Fitting a nanobody to a PIN domain nuclease

This site on a PIN domain nuclease, part of a toxin-antitoxin system from the FCB group of bacteria, mixes hydrophobic side chains with carboxylates, amides and exposed backbone. A binder has to cover the greasy parts while compensating the polar groups for the water it displaces. All structures and outcomes here are computed, not measured.

The target sequence is: MNILLDTHILIWSIVDPDQIPKPILNKIEDSGNKVYVSYITLWEIALKQSIGKLDLKGFDIKDLPDFCIQQGFEFISLESSDSLGISNLPSKENHRDPFDRMLIVQAKNRDYFFASVDEKMDQYRADGLKLLNS

The starting nanobody is: QVQLVESGGALVQPGGSLRLSCAASGFTGRPFNVRWYRQAPGKEREWVAGMLGSRGSTSYEDSVKGRFTISRDDARNTVYLQMNSLKPEDTAVYYCNVFLRRHYWGQGTQVTVSS

The two are predicted to dock like this:
């Protein structure tokens, strides 16, 4: 199984791993699964910290790449198909977060399962999103 | 083979001090994040202190701030919890923890604070 983490799951792995739901944690820890982190997630973390909207409890964001490597996570880059693919992702009135929507496109383009606790993600199943919540 | 081993737990009088050790082995490189937890009889396990990142930023649960200090010896790949001004409420099994795709726990070390 190929799994793309949402930004909250990565943040919890840094500052509070006990918050990661057990069904998601079980899939992450299974050695038969590959776990991916998007560079969009790194950008979101860096941006939110720079504007004072994210507290990493003193964890230096410069350690993020090596932290992910030590976890055995692999990175995905932004491809042109990712950037342009958001134009084909239907608007959701109750979900407009541009970072989440870009991650959804990346997961869809790669046929990855998306690991998220946001209940609003269920509405994207109709758009072909595979969710990791069971 | 990943392994965490706690040591240093003992019986001490109120107001006493202990230093706990957590020796880490089998990890690829040094773990970036190490945490201490404790579990008192009949209670849920609770977070006590953490050391995060390569610069070793520290944080503490409110009830132990100013009394407990987490530190690291990179040469020995060992994390310490210095516990001062111990109270009966600090009586617990103390665990160190590393998260690498999953939680890794040591076996725990018993701290008992009693007159």
């Amino acid at each position: 199984m190929n799994i793309l983490l949402d930004t909250h799951i990565l943040i919890w792995s840094i500052v509070d791993p006990d918050q990661i739901p057990k069904p998601i944690l079980n899939k992450i820890e299974d050695s038969g699964n590959k776990v991916y982190v998007s560079y969009i997630t790194l950008w979101e973390i860096a941006l939110k910290q720079s504007i004072g909207k994210l507290d990493l409890k003193g964890f230096d964001i410069k350690d993020l790449p090596d932290f992910c490597i030590q976890q055995g996570f692999e990175f995905i880059s932004l491809e042109s198909s990712d950037s342009l693919g958001i134009s084909n992702l239907p608007s959701k009135e109750n979900h407009r977060d541009p970072f989440d929507r870009m991650l959804i496109v990346q997961a869809k383009n790669r046929d990855y399962f998306f690991a998220s606790v946001d209940e609003k993600m269920d509405q994207y199943r109709a758009d072909g999103l595979k969710l990791l919540n069971s | 083979q990943v392994q965490l081993v706690e040591s240093g737990g003992a019986l001490v009088q109120p107001g006493g001090s202990l230093r706990l050790s957590c020796a880490a082995s089998g990890f690829t490189g040094r773990p970036f994040n190490v945490r201490w937890y404790r579990q008192a009889p009949g209670k849920e396990r609770e977070w006590v202190a953490g050391m995060l990142g390569s610069r070793g930023s520290t944080s503490y649960e409110d009830s132990v701030k100013g009394r407990f200090t987490i530190s690291r010896d990179d040469a020995r790949n060992t994390v310490y919890l210095q516990m001062n001004s111990l109270k009966p409420e600090d009586t617990a099994v103390y665990y160190c923890n590393v998260f690498l795709r999953r939680h890794y726990w040591g076996q725990g070390t018993q701290v008992t604070v009693s007159s």

Numbering is sequential along each chain, and residues belong to the nanobody unless marked as the target's.

The first step checks Leu100→Ile in silico, and it looks like an upgrade. In CDR3, leucine rests against target Gln70 and Gln71, whereas isoleucine keeps only the former. The contacts do not explain the gain, though branching nearer the backbone may suit the loop. Ile100 is carried forward.

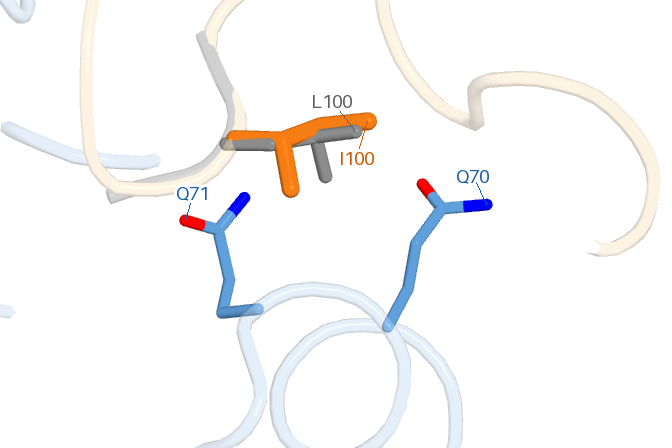
Leu100→Ile beside target Gln70 and Gln71, with the old side chain gray, the new one orange and target residues blue. Dashes in these pictures mark polar contacts in a single prediction; the discussion ignores those that don't recur across predictions.

If Leu52→Ile/Arg101→Tyr is introduced, the predicted verdict for binding is severe impairment. In CDR2, isoleucine keeps leucine's contacts with target Lys57 and Phe59. In CDR3, tyrosine leans on target Glu29 but gives up arginine's hydrogen bonds to the backbone of target Ile28 and Asn33. That loss is the likelier cause, although the swaps are not separated. Both are dropped.

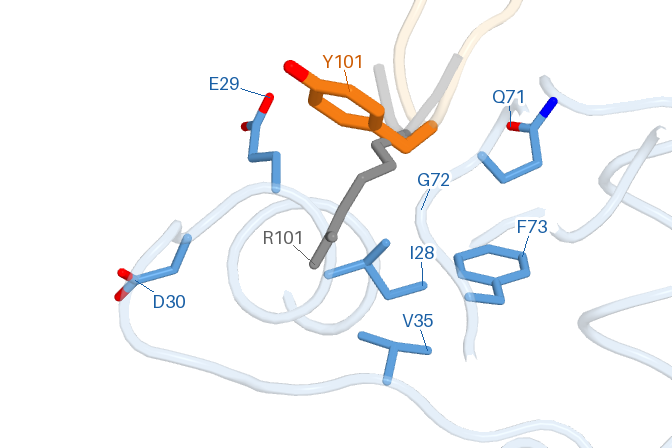
Arg101→Tyr among target Ile28, Glu29, Asp30, Gln71 and Phe73.

Our model suggests that Asn33→His, in CDR1, hinders recognition of the target. Asparagine hydrogen-bonds to the backbone of target Ile14 and touches target Phe59, and histidine trades both for contact with target Phe67. In this setting the ring apparently finds no replacement polar partner, and asparagine stays.

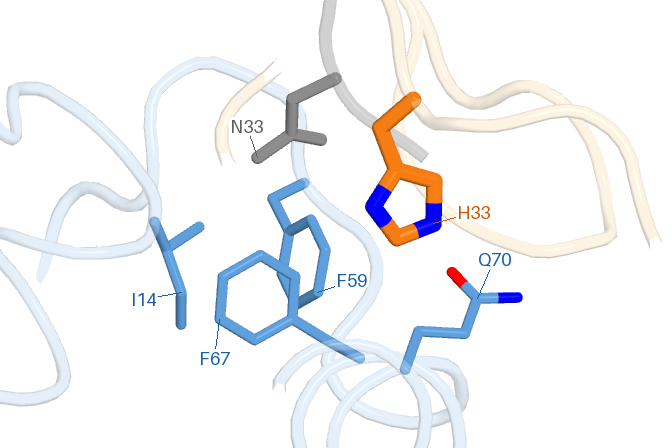
Asn33→His near target Ile14, Phe59, Phe67 and Gln70.

Checked in silico, Ser57→Asn/Phe99→Ile looks like a large downgrade. Phe99, in CDR3, covers target Ser13, Pro17, Ile20 and Leu25, and its backbone bonds to target Gln71. Isoleucine reaches only the proline. Asn57, in CDR2, adds a hydrogen bond to the backbone of target Gly58, so the uncovered hydrophobic patch is the more plausible culprit. Neither swap is kept.

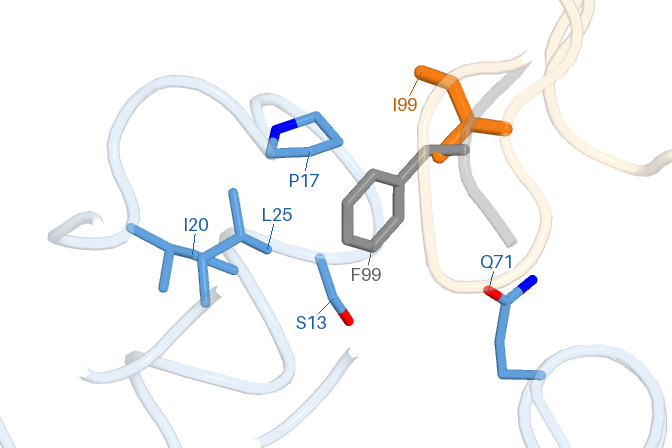
Phe99→Ile with target Ser13, Pro17, Ile20, Leu25 and Gln71.

With Gly53→Arg/Ser57→Asn in CDR2, the expected result is impaired binding. Arginine finds no stable partner, and asparagine lies against target Gly58 much as serine does. Ser54 loses its backbone hydrogen bond to target Asp63, perhaps because the loop needs glycine's flexibility. The pair is set aside.

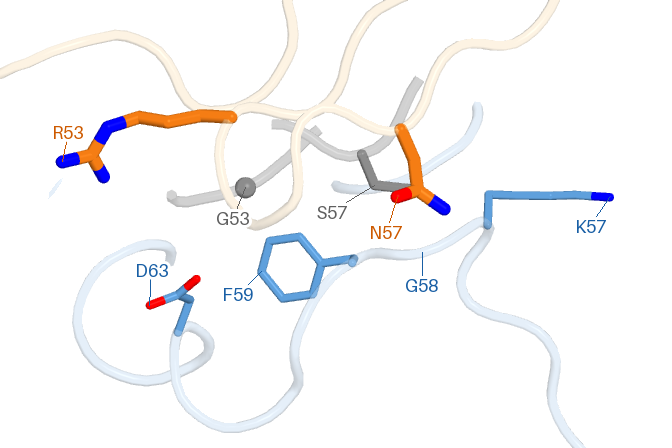
Gly53→Arg/Ser57→Asn near target Lys57, Gly58, Phe59 and Asp63.

The model suggests that Phe99→Trp leaves recognition about the same. The larger indole leaves target Ile20, spreads onto target Ile28, Glu29, Phe67, Gln71 and Phe73, and hydrogen-bonds to the glutamate. Losses elsewhere may offset this, including the bond from framework Tyr37 to target Asp18. The best design so far keeps phenylalanine.

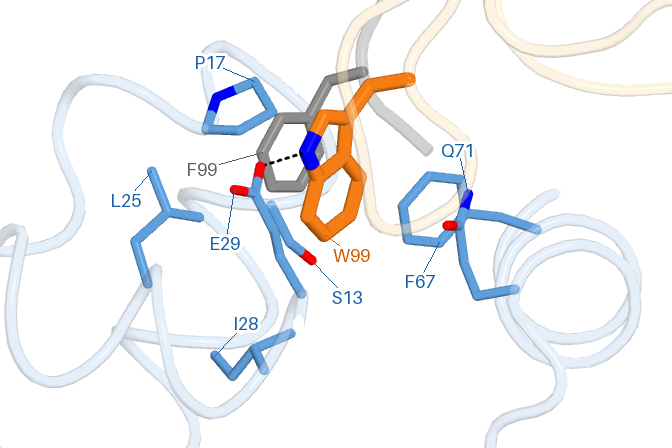
Phe99→Trp among target Ser13, Pro17, Leu25, Ile28, Glu29, Phe67 and Gln71.

In silico, Arg55→Ser/Phe99→Trp looks like an upgrade. In CDR2, a salt bridge to target Asp60 gives way to a serine hydrogen bond with target Asp63. Tryptophan makes the same broad contacts as before, but the pose shifts, and Arg35 gains bonds to the backbone of target Ser13 and Val15. Only Ser55 distinguishes this from the previous step, so it helps alongside tryptophan, possibly by letting the nanobody resettle. Both swaps are kept.

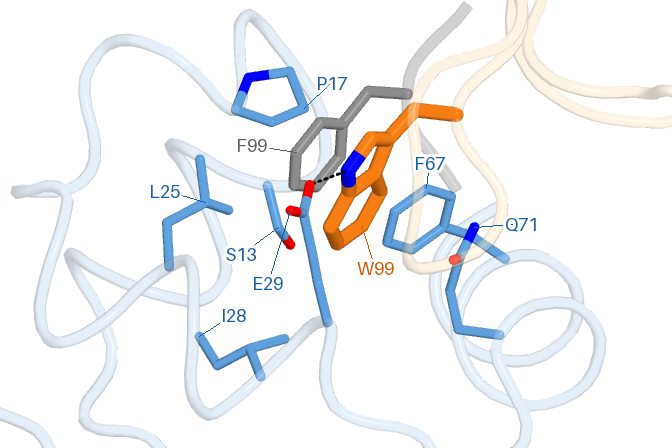
Phe99→Trp with target Pro17, Leu25, Ile28, Glu29 and their neighbors.

If Phe32→Leu/Leu52→Phe is introduced, the computed verdict is essentially no change. In CDR1, Leu32 exchanges packing against target Gln70 for a backbone hydrogen bond to it, and meets target Asp66 and Phe67. Phe52 touches only target Phe59, where leucine also reaches target Ile14, Asp63 and Phe67. The pose shifts, gains and losses seem to cancel, and neither swap is adopted.

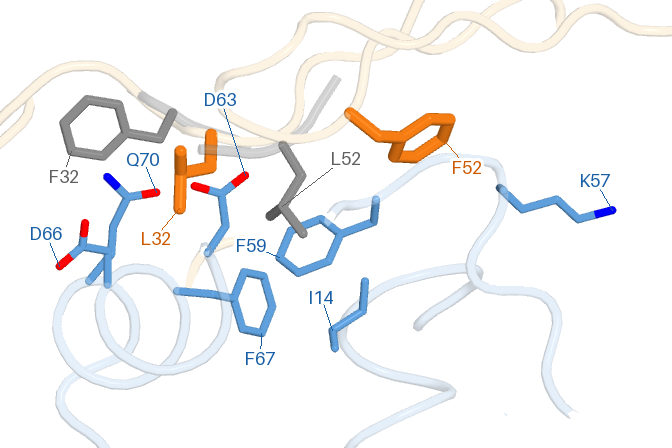
Phe32→Leu/Leu52→Phe near target Ile14, Phe59, Asp63, Asp66, Phe67 and Gln70.

Our model indicates that Arg30→Ile hinders recognition. This CDR1 arginine bonds to target Gln70 through its backbone, while isoleucine only grazes that residue. A side chain can influence where its own backbone sits, and a beta-branched one may hold it less favorably here. Arg30 stays.

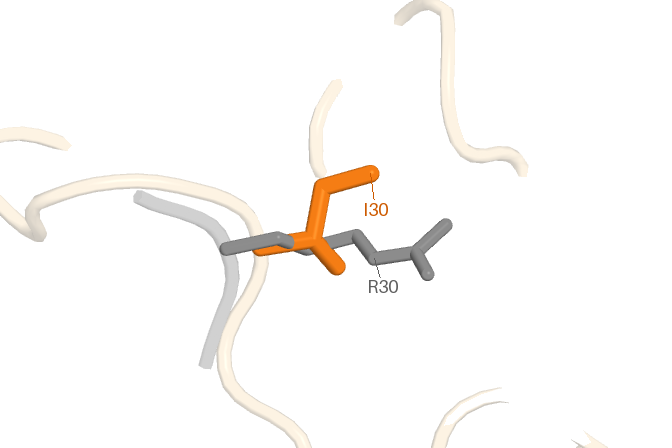
Arg30→Ile, with no target residue near enough to be drawn.

Checked computationally, Gly29→Val/Asn33→His looks like an upgrade. Position 29 has no lasting contact before or after, while His33 trades asparagine's contact with target Phe67 for a bond to the backbone of target Val15. The pose shifts: Thr28 takes over from Arg30 in bonding to target Gln70, Pro31 meets target Asp63, and Arg35 releases the backbone of target Ser13 and Ile14. Histidine alone was unfavorable earlier, so the gain may depend on valine shaping CDR1 or on the intervening swaps. Both join the best design so far.

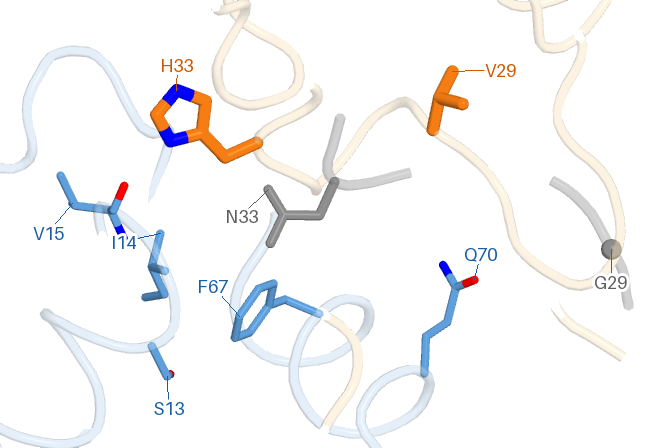
Gly29→Val/Asn33→His with target Ser13, Ile14, Val15, Phe67 and Gln70.

With Phe32→Thr/Leu52→Tyr, binding is predicted to be heavily impaired. Phe32 now spans target Phe67, Gln70 and Gln71, and threonine retains only target Gln70. Tyr52 merely brushes target Lys57 and Phe59, against which leucine sits well. Thr28 also loses its bonds to target Gln70. Either swap could be responsible, and both are discarded.

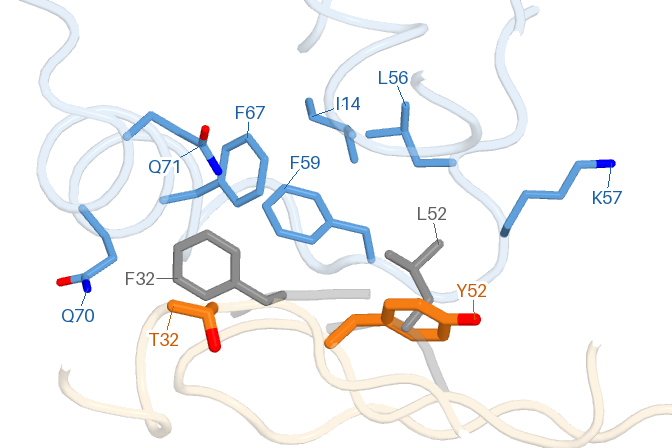
Phe32→Thr/Leu52→Tyr near target Lys57, Phe59, Phe67, Gln70 and Gln71.

The model suggests that Leu52→Gln weakens recognition. Glutamine gains a hydrogen bond to the backbone of target Ile14 but leaves target Phe59, and Ser57 loses its bond to the backbone of target Lys57. The new polar contact apparently cannot repay those losses, so leucine remains.

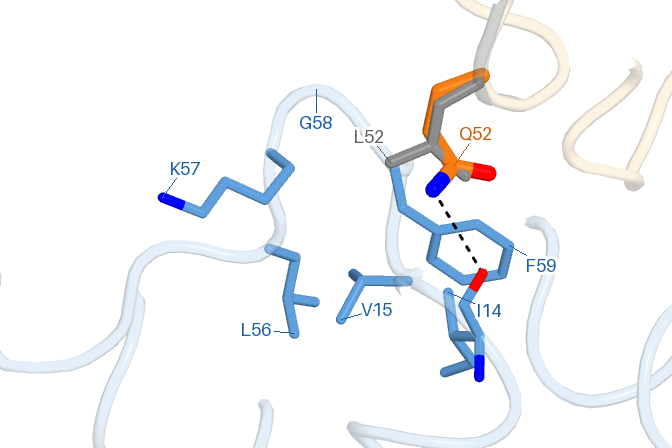
Leu52→Gln among target Ile14, Val15, Lys57, Gly58 and Phe59.

In silico, Trp99→Lys/Ile100→Tyr looks like a major downgrade. No reliable pose emerges, so the new contacts cannot be described. Replacing the indole over target Pro17, Leu25, Ile28 and Phe73 with a flexible, charged chain is plausibly costly, but tyrosine may also fit poorly where Ile100 meets target Gln71. Neither is retained.

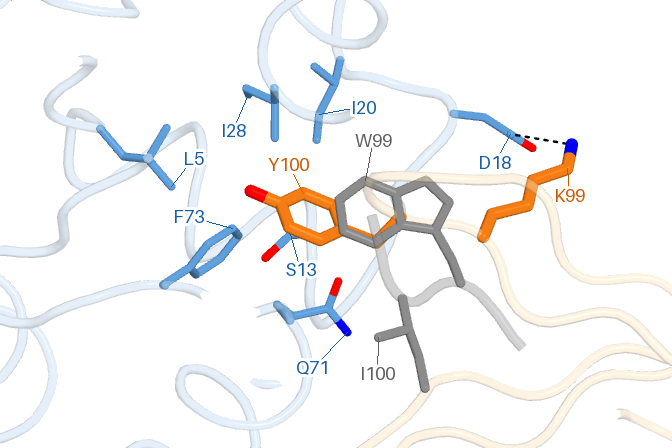
Trp99→Lys/Ile100→Tyr with target Ser13, Asp18, Ile20, Ile28, Gln71 and Phe73.

If Arg101→Gln is introduced, the predicted verdict is impairment. Arginine bonds to the backbone of target Ile28, Asp30 and Asn33 and lies along target Val35, Gln71 and Phe73. Glutamine stays with the last two and adds a bond to the backbone of target Gln71, but loses the rest. It seems to lack the reach and multiple donors that suit arginine to a cluster of carbonyls. Arg101 stays.

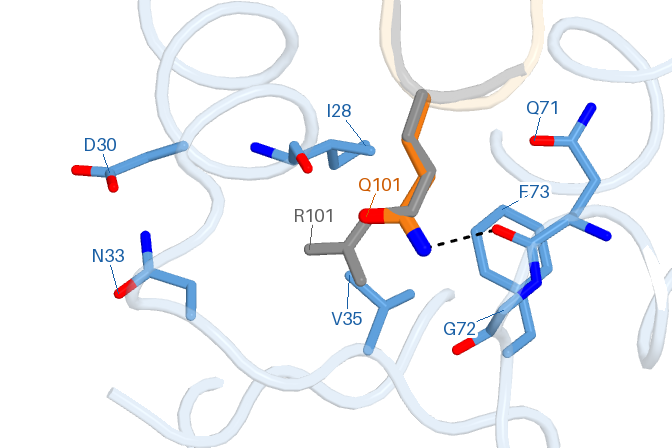
Arg101→Gln among target Ile28, Asp30, Asn33, Val35, Gln71 and Phe73.

Our model suggests that Phe32→Trp hinders recognition. Both rings touch target Phe67, Gln70 and Gln71, so the explanation may lie next door: Thr28 loses its bonds to target Gln70, and Pro31 leaves target Phe67. The bulkier ring probably disturbs CDR1, and phenylalanine is kept.

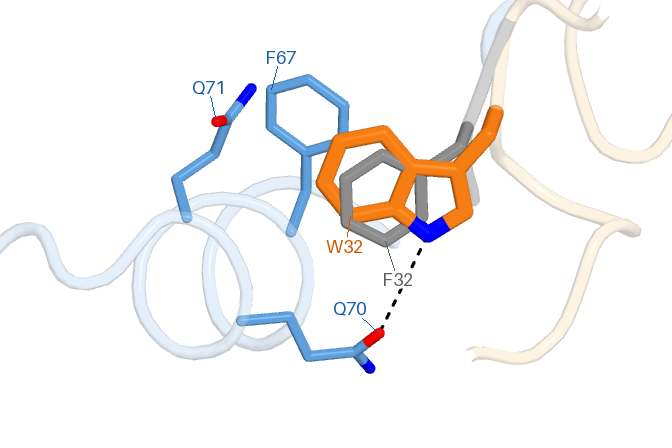
Phe32→Trp beside target Phe67, Gln70 and Gln71.

Checked in silico, Arg35→Phe/Ser55→Ala looks like a large downgrade. Arg35, in CDR1, only skims target Val15, Asp16 and Pro17, while Ser55 now bonds to the backbone of target Gly58. Neither replacement holds a contact, and Ser57 lets go of target Lys57 and Gly58. Losing the hydroxyl may loosen CDR2, and losing a positive charge near an aspartate may also matter. Both swaps are dropped.

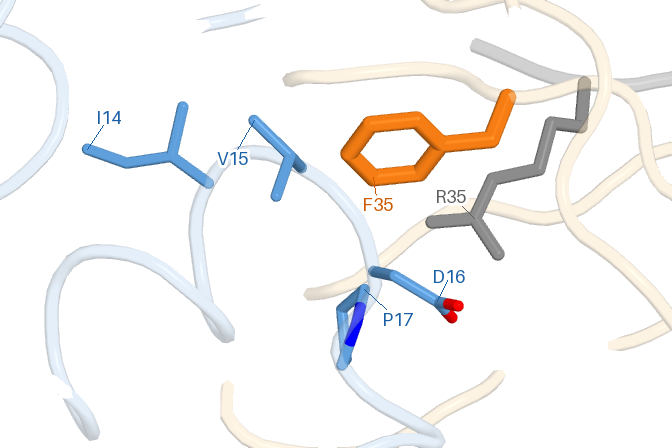
Arg35→Phe near target Ile14, Val15, Asp16 and Pro17.

The best design overall carries Gly29→Val/Asn33→His/Arg55→Ser/Phe99→Trp/Leu100→Ile. It is predicted to bind far better than the start, and its interface is modelled with confidence.

Its sequence is: QVQLVESGGALVQPGGSLRLSCAASGFTVRPFHVRWYRQAPGKEREWVAGMLGSSGSTSYEDSVKGRFTISRDDARNTVYLQMNSLKPEDTAVYYCNVWIRRHYWGQGTQVTVSS

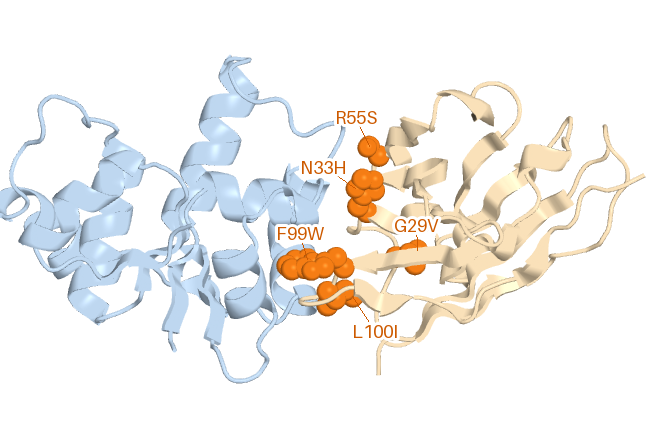
The whole final complex, with the target pale blue, the nanobody pale orange and side chains that differ from the start as orange spheres.

In CDR3, the predictions favor a large aromatic at 99 over target Pro17 and Leu25, isoleucine rather than leucine at 100, and arginine at 101 to reach the backbone of target Ile28, Asp30 and Asn33. In CDR1 they favor phenylalanine at 32 against the helix bearing target Phe67 and Gln70, with Thr28 free to hydrogen-bond and Arg30 retained. In CDR2 they favor leucine at 52 against target Phe59, and small serines at 54, 55 and 57 that bond to target Asp63 and the nearby loop backbone. Some gains appear only in combination: Trp99 with Ser55, and His33 with Val29.

The same predictions argue against glutamine at 52 or 101, tryptophan at 32 and isoleucine at 30. With less certainty, since the swaps come in pairs, they also disfavor losing the ring at 99, placing tyrosine at 52 or 101, and giving up Arg35 together with the hydroxyl at 55.